# Substitutions in a minibinder against a VOC domain-containing protein

The target was a VOC domain-containing protein from Actinomycetes.

Target sequence: MADATTPSREVKFIFLSTNNIDESVKFYTETLGFPLKFRDGDHFAAIDGGNITIALCTEIDHPIPGQVVVGIKSDDPDRDAALVDANGGGIHTDAYDDAHERRAVVFDGEGNGLTFYRSLYR

Starting minibinder sequence: MSEEEVIREILELVFPDDWEDMIYYVAKDLGRNPEVAEYILEIAEEAVERLRREGKEADAEELARLARELERLVRAR

Here is the predicted structure of the unmutated complex.
Amino acid sequence: MADATTPSREVKFIFLSTNNIDESVKFYTETLGFPLKFRDGDHFAAIDGGNITIALCTEIDHPIPGQVVVGIKSDDPDRDAALVDANGGGIHTDAYDDAHERRAVVFDGEGNGLTFYRSLYR
Amino acid sequence: MSEEEVIREILELVFPDDWEDMIYYVAKDLGRNPEVAEYILEIAEEAVERLRREGKEADAEELARLARELERLVRAR
Repeated sequence: MADATTPSREVKFIFLSTNNIDESVKFYTETLGFPLKFRDGDHFAAIDGGNITIALCTEIDHPIPGQVVVGIKSDDPDRDAALVDANGGGIHTDAYDDAHERRAVVFDGEGNGLTFYRSLYR
Repeated sequence: MSEEEVIREILELVFPDDWEDMIYYVAKDLGRNPEVAEYILEIAEEAVERLRREGKEADAEELARLARELERLVRAR
């Protein structure tokens, strides 16, 4: 189904916490054999998981340090965060703009972390 | 072209399906971390060779052109 519908939300990332980017990148690329997409110093790496990116983050870039967070590309992060908050979840970080992205960070009703983001790049 | 604009075009060729996602992580540190552009250069150079092996010569040539432009911009800092 090439493009019959465009979803308003699409899971694009899984954010994992690490205290050691070098060792984590080595594990995912050498032990597990995933390609590296991009690396920023000692605080962030994007691993090519196929249809999804595994984001290895230290505290600097992680949406909720210490957790696994599901990254959801959304056509309206403000709406989606409000929807979660109204239906048993909660807000970790209210929607904000950073660089070319608008992002909100929330918890589902079981404490799992989610982030909704939309590109503002033009 | 600005450094960010060149990087955007590089990412469109290297990661055509998710460049918007990648540009965020690049752009937020571009002014703070000079290594970011160098990482993008490495990825671009590797992708040029991959595209040539795949017979996608027009894409490889455009990517090589963009990589040379980025290299010039980084050296001019």

All structures and binding effects described here were predicted by computation, not measured in a laboratory.

## Mutant 1: Tyr25Pro + Tyr39Val

Binder Tyr25, in helix 2, lay against target Phe13 and Phe44. Binder Tyr39, in helix 3, touched target Arg39 and Asp40 and hydrogen-bonded to the Gly41 backbone. With proline and valine in their places, the mutant ranked lower than the starting design, which remained the parent sequence. No reliable binding arrangement emerged. Proline can disturb a helix, but this comparison alone could not separate the substitutions.

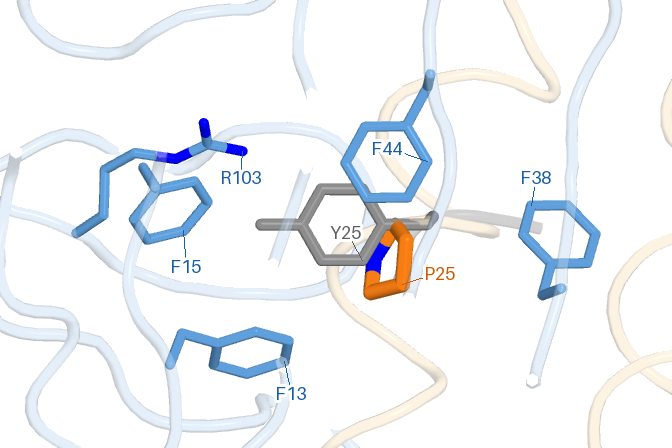
Tyr25Pro, with the old side chain in gray, the new one in orange, and target Phe13, Phe15, Phe38, Phe44 and Arg103 in blue. Only one of the repeated predictions is pictured each time, with dashes for its possible hydrogen bonds; the description keeps to bonds found in a majority of the models.

## Mutant 2: Asp21Glu

Binder Asp21, in helix 2, formed salt bridges with target Lys12 and Lys73, touched Phe13 and hydrogen-bonded to Tyr117. Lengthening it to glutamate left the rank about the same, and the parent sequence stayed. Glutamate preserved all these interactions, suggesting that the site could accommodate either acid.

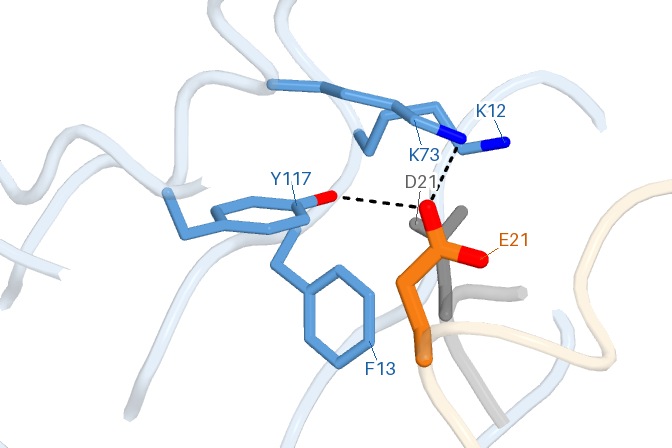
Asp21Glu with target Lys12, Phe13, Lys73 and Tyr117.

## Mutant 3: Ala27Thr + Lys28Asn

In binder helix 2, Ala27 grazed target Ala99 and His100, while Lys28 formed a salt bridge with target Asp61. The mutant ranked level with the parent sequence and was set aside. Thr27 rested against target His100, and Asn28 only brushed target Asp61 and Asp98. Either both changes mattered little or their effects cancelled.

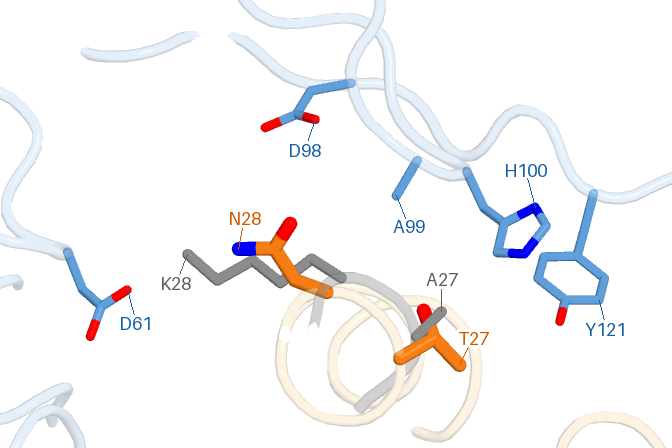
Ala27Thr + Lys28Asn with target Asp61, Asp98, Ala99 and His100.

## Mutant 4: Val26Lys

Binder Val26, in helix 2, sat against target Phe38. The lysine mutant ranked lower and was dropped. It could not be placed on the target with confidence, but a long, charged side chain was plausibly a poor replacement for a compact hydrophobic one beside this ring.

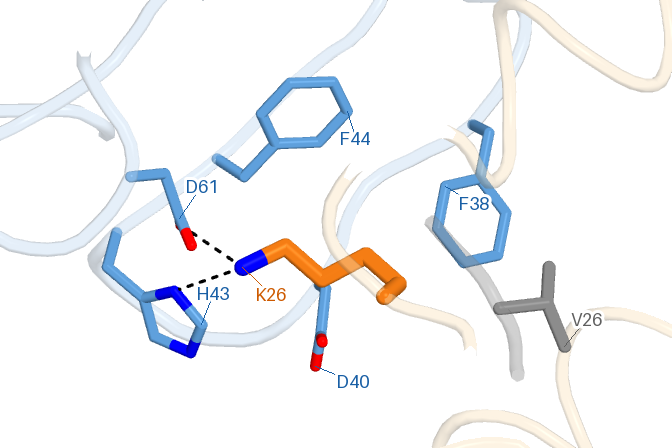
Val26Lys with target Phe38, Asp40, His43, Phe44 and Asp61.

## Mutant 5: Glu4Leu

From helix 1, binder Glu4 hydrogen-bonded to target His100 and touched Tyr121. Leucine made no appreciable difference to the rank and was not adopted. It scarcely reached either target residue, so the hydrogen bond appeared dispensable in this background.

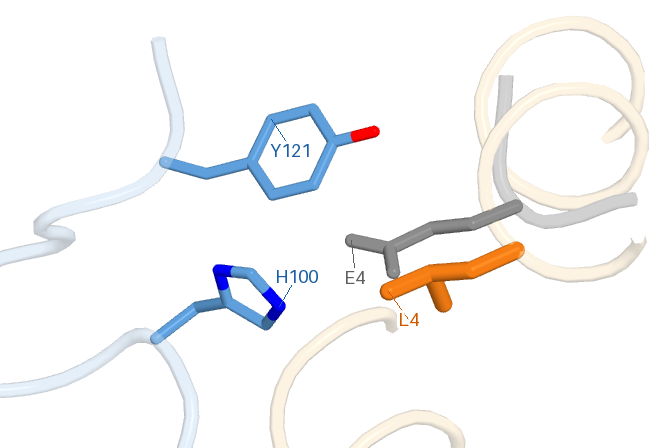
Glu4Leu with target His100 and Tyr121.

## Mutant 6: Asp17Trp

Binder Asp17, in the loop before helix 2, made only glancing contact with target Lys12. Tryptophan here ranked lower, leaving the parent sequence in place. The modelled complex was too uncertain to reveal a cause, although the loop may have needed a small or acidic residue.

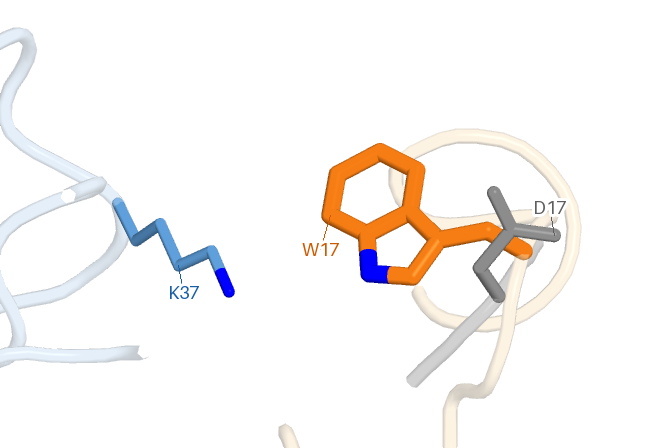
Asp17Trp, overlaid on the pose of the parent sequence, with target Lys37.

## Mutant 7: Tyr39Val

Binder Tyr39, which contacted target Arg39, Asp40 and Gly41, was now changed to valine alone. This mutant ranked higher and became the parent sequence. Val39 kept only a faint contact with target Arg39, so the contacts did not explain the gain. The result did implicate proline in the lower rank of mutant 1.

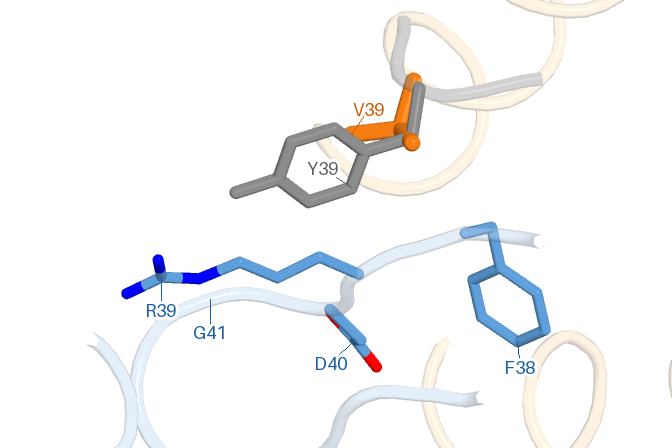
Tyr39Val with target Phe38, Arg39, Asp40 and Gly41.

## Mutant 8: Asp29Gly + Val39Thr

Binder Asp29, in helix 2, hydrogen-bonded to target His43 and lay against the similarly charged Asp40. Binder Val39 skimmed target Arg39. Glycine and threonine together ranked far higher, and both were carried forward.

Gly29 hardly touched target Asp40, and Thr39 settled against target Phe38. Elsewhere, binder Lys28 gained a salt bridge with target Asp98, binder Tyr25 reached target Phe38, and binder Met22 exchanged target Phe13 for Lys37. Relief of repulsion between the aspartates was a likely contributor, though neither substitution was tested alone here.

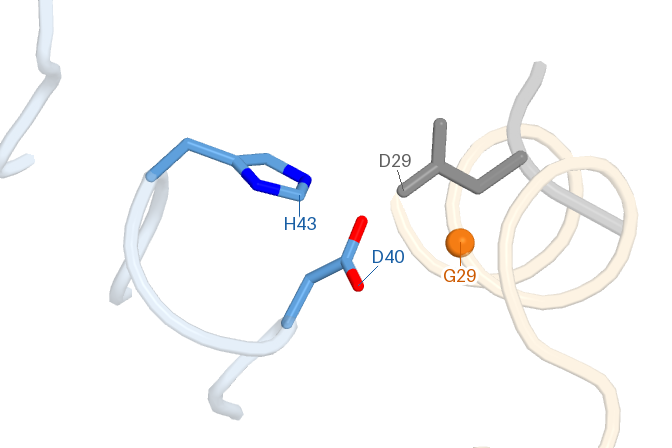
Asp29Gly with target Asp40 and His43.

## Mutant 9: Tyr25Ile + Leu70Phe

Binder Tyr25 now contacted target Phe13, Phe38 and Phe44 and hydrogen-bonded to Arg103. Binder Leu70, in helix 4, had no lasting contact with the target. The double mutant ranked far lower and was discarded.

Ile25 kept the aromatic neighbors but lost the hydrogen bond, and binder Ile40 lost contact with target Phe38. Phe70 stayed out of the interface. The branched isoleucine may have fitted poorly, or the larger phenylalanine may have disturbed the binder's own fold.

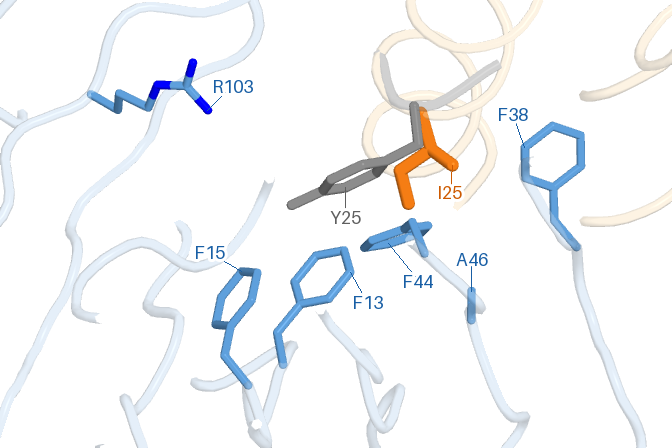
Tyr25Ile with target Phe13, Phe38, Phe44 and Arg103.

## Mutant 10: Met22Gln + Val26Phe

Binder Met22, in helix 2, lay across target Lys37, Phe38 and Ala46, and binder Val26 shared the Phe38 contact. Changing both produced a mutant that ranked far lower and was not kept. Its position on the target was unresolved. Added polarity at binder position 22, added bulk at 26, or both could have spoiled the fit around the ring.

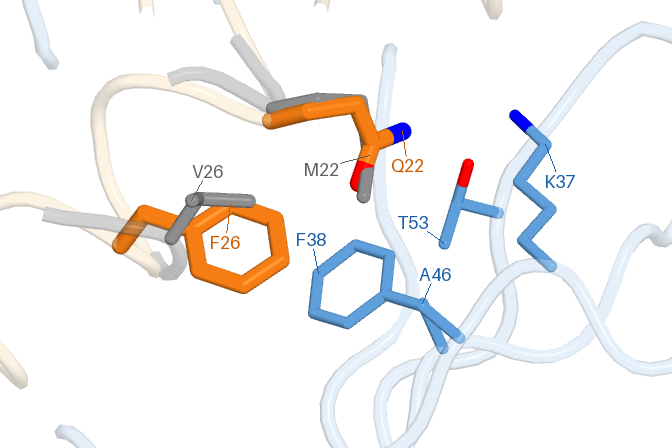
Met22Gln + Val26Phe with target Lys37, Phe38, Ala46 and Thr53.

## Mutant 11: Ile43Met

Binder Ile43 met target Phe38 from helix 3. With methionine, the rank was essentially unchanged, and the parent sequence was retained. Met43 still touched the ring, although binder Ile40 no longer did. The position seemed to tolerate differently shaped hydrophobic side chains.

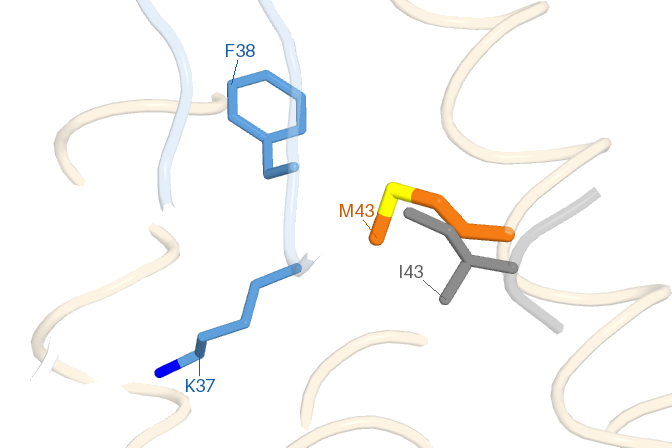
Ile43Met with target Lys37 and Phe38.

## Mutant 12: Tyr25Pro + Thr39Val

Binder Tyr25 lay among target Phe13, Phe38 and Phe44, hydrogen-bonded to Arg103, while binder Thr39 touched target Phe38. The proline and valine mutant ranked higher and became the parent sequence.

Pro25 contacted target Phe38 and Phe44, and Val39 held on to Phe38. Binder Ile23 and Lys28 gained contacts with target His100 and Ala99, respectively, while some others were lost, including that of binder Trp19 with target Tyr121. This sequence differed from mutant 1 only in having glycine instead of aspartate at position 29. Removing that aspartate may have let helix 2 sit in a way that suited proline, illustrating how a substitution's effect can depend on its background.

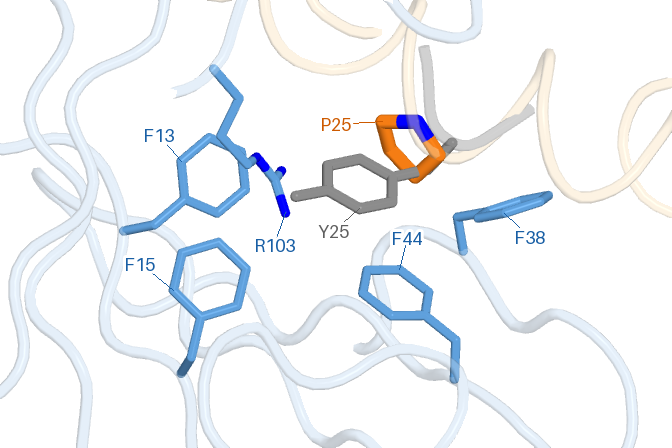
Tyr25Pro with target Phe13, Phe15, Phe38, Phe44 and Arg103.

## Mutant 13: Phe15Ala + Arg32Asp

The binder's loop residue Phe15 leaned on target Lys37, and binder Arg32, in helix 2, formed salt bridges with target Asp40 and Asp61. Alanine and aspartate in their places ranked far lower and were rejected. No dependable complex was predicted. An acid facing the target's acids probably caused repulsion, but losing the phenylalanine ring could also have contributed.

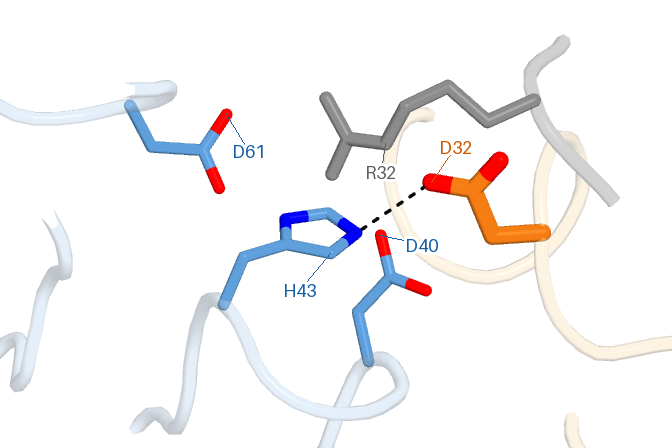
Arg32Asp with target Asp40, His43 and Asp61.

## Mutant 14: Val26Phe

Binder Val26, still against target Phe38, was next replaced by phenylalanine alone. The mutant ranked far lower, so valine stayed. The prediction gave no trustworthy binding mode. Together with the lysine result, this suggested that position 26 had little room for a large side chain, whether charged or hydrophobic.

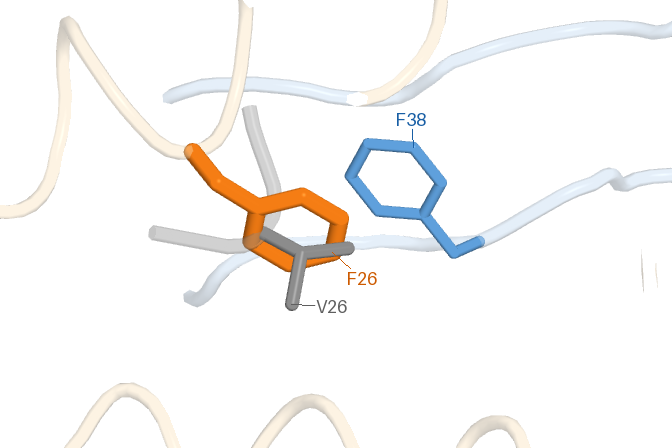
Val26Phe with target Phe38.

## Mutant 15: Arg8Leu

Binder Arg8, in helix 1, rested on target Tyr121. Leucine ranked higher and was carried into the parent sequence.

Leu8 kept the Tyr121 contact, and binder Trp19 regained its own. Binder Glu12 formed a salt bridge with target Arg122, and binder Asp21 added close contact with target Lys12. Leucine probably offered the tyrosine a better nonpolar surface, and removing a positive charge may have eased the approach of target Arg122.

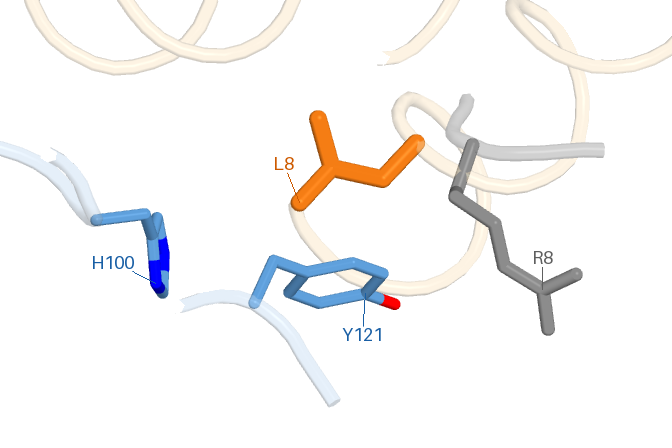
Arg8Leu with target His100 and Tyr121.

## Mutant 16: Pro25Tyr

In this parent sequence, binder Pro25 touched target Phe44. Restoring tyrosine gave a mutant that ranked lower, and proline was kept. Tyr25 contacted target Phe13, Phe15 and Phe44 and hydrogen-bonded to Arg103, but binder Asp21 fitted less closely against target Lys12. This single substitution showed that proline was favored in this background despite its smaller footprint, perhaps because it seated helix 2 better.

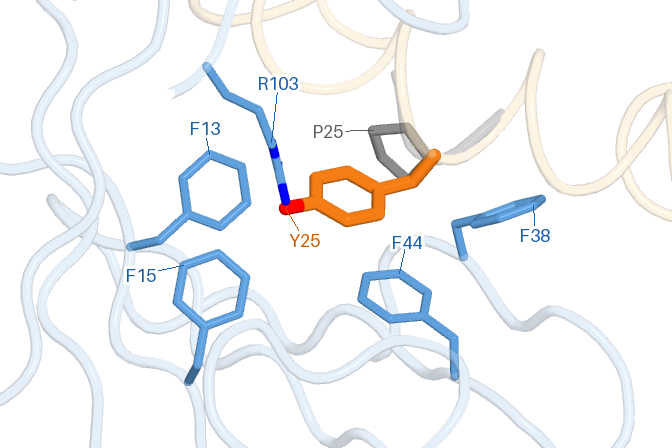
Pro25Tyr with target Phe13, Phe15, Phe38, Phe44 and Arg103.

## Mutant 17: Leu8Lys + Asp21Ser

Binder Leu8 touched target Tyr121, while binder Asp21 formed salt bridges with target Lys12 and Lys73 and contacted Phe13 and Tyr117. The double mutant ranked lower and was not adopted.

Lys8 still reached target Tyr121, but the binder's Glu12 and Trp19 contacts gained in mutant 15 disappeared. Ser21 retained target Phe13 and Tyr117 without the salt bridges. Either the restored positive charge or the missing acid could have been responsible.

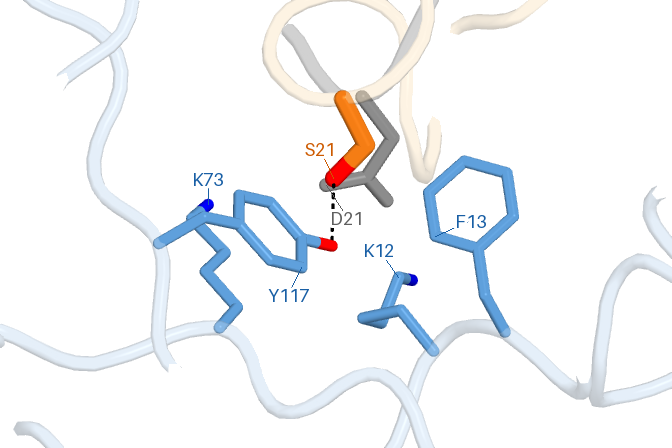
Asp21Ser with target Lys12, Phe13, Lys73 and Tyr117.

## Mutant 18: Glu4Asp

Binder Glu4, hydrogen-bonded to target His100, was shortened to aspartate. This ranked lower, and glutamate remained. Asp4 made no persistent target contact, presumably for lack of reach. Because leucine had earlier given up the same bond without penalty, side-chain length, aspartate's weaker helix preference or the changed background may have mattered more than the bond itself.

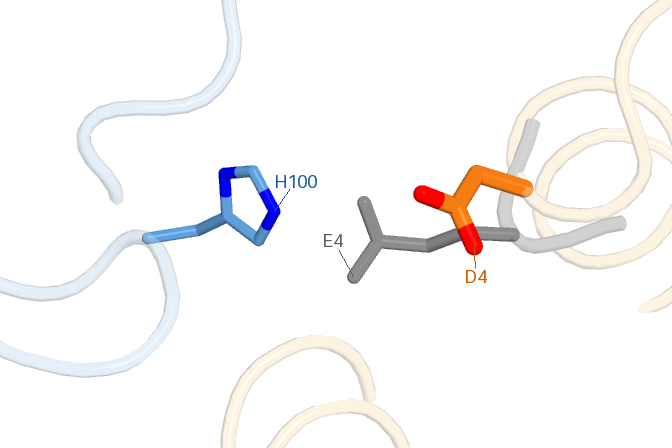
Glu4Asp with target His100.

## The final design

Mutant 15 was the best overall. It carried Arg8Leu + Tyr25Pro + Asp29Gly + Tyr39Val relative to the starting design, ranked far higher than that design, and had a confidently predicted interface.

Final sequence: MSEEEVILEILELVFPDDWEDMIYPVAKGLGRNPEVAEVILEIAEEAVERLRREGKEADAEELARLARELERLVRAR

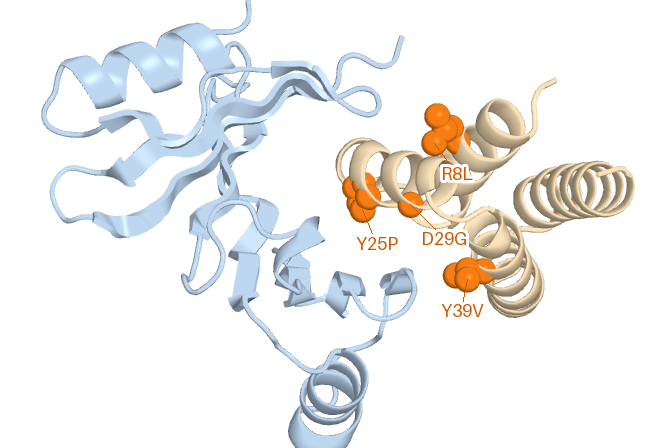
The whole final complex, with the target in pale blue, the binder in pale orange and the side chains that differ from the start as orange spheres.

## What this target wants from a binder

The predictions favored a hydrophobic cradle for target Phe38, formed by binder Met22, Val26, Val36, Val39, Ile40 and Ile43. Compact valine outranked lysine and phenylalanine at position 26 and tyrosine at 39, whereas 43 tolerated methionine. Proline at 25, against target Phe44, was favored only in designs carrying Gly29. A second nonpolar patch, binder Leu8, Trp19 and Ile23, covered target Tyr121, with leucine preferred to arginine at 8.

Around these patches, the predictions favored complementary charges: either acid at binder position 21 for target Lys12 and Lys73, and binder Arg32 for target Asp40 and Asp61. They argued against acids at binder positions 29 and 32 and against removing the acid at 21, although that evidence came largely from paired substitutions. Also disfavored in the binder were tryptophan at 17, aspartate at 4, and Ile25 combined with Phe70.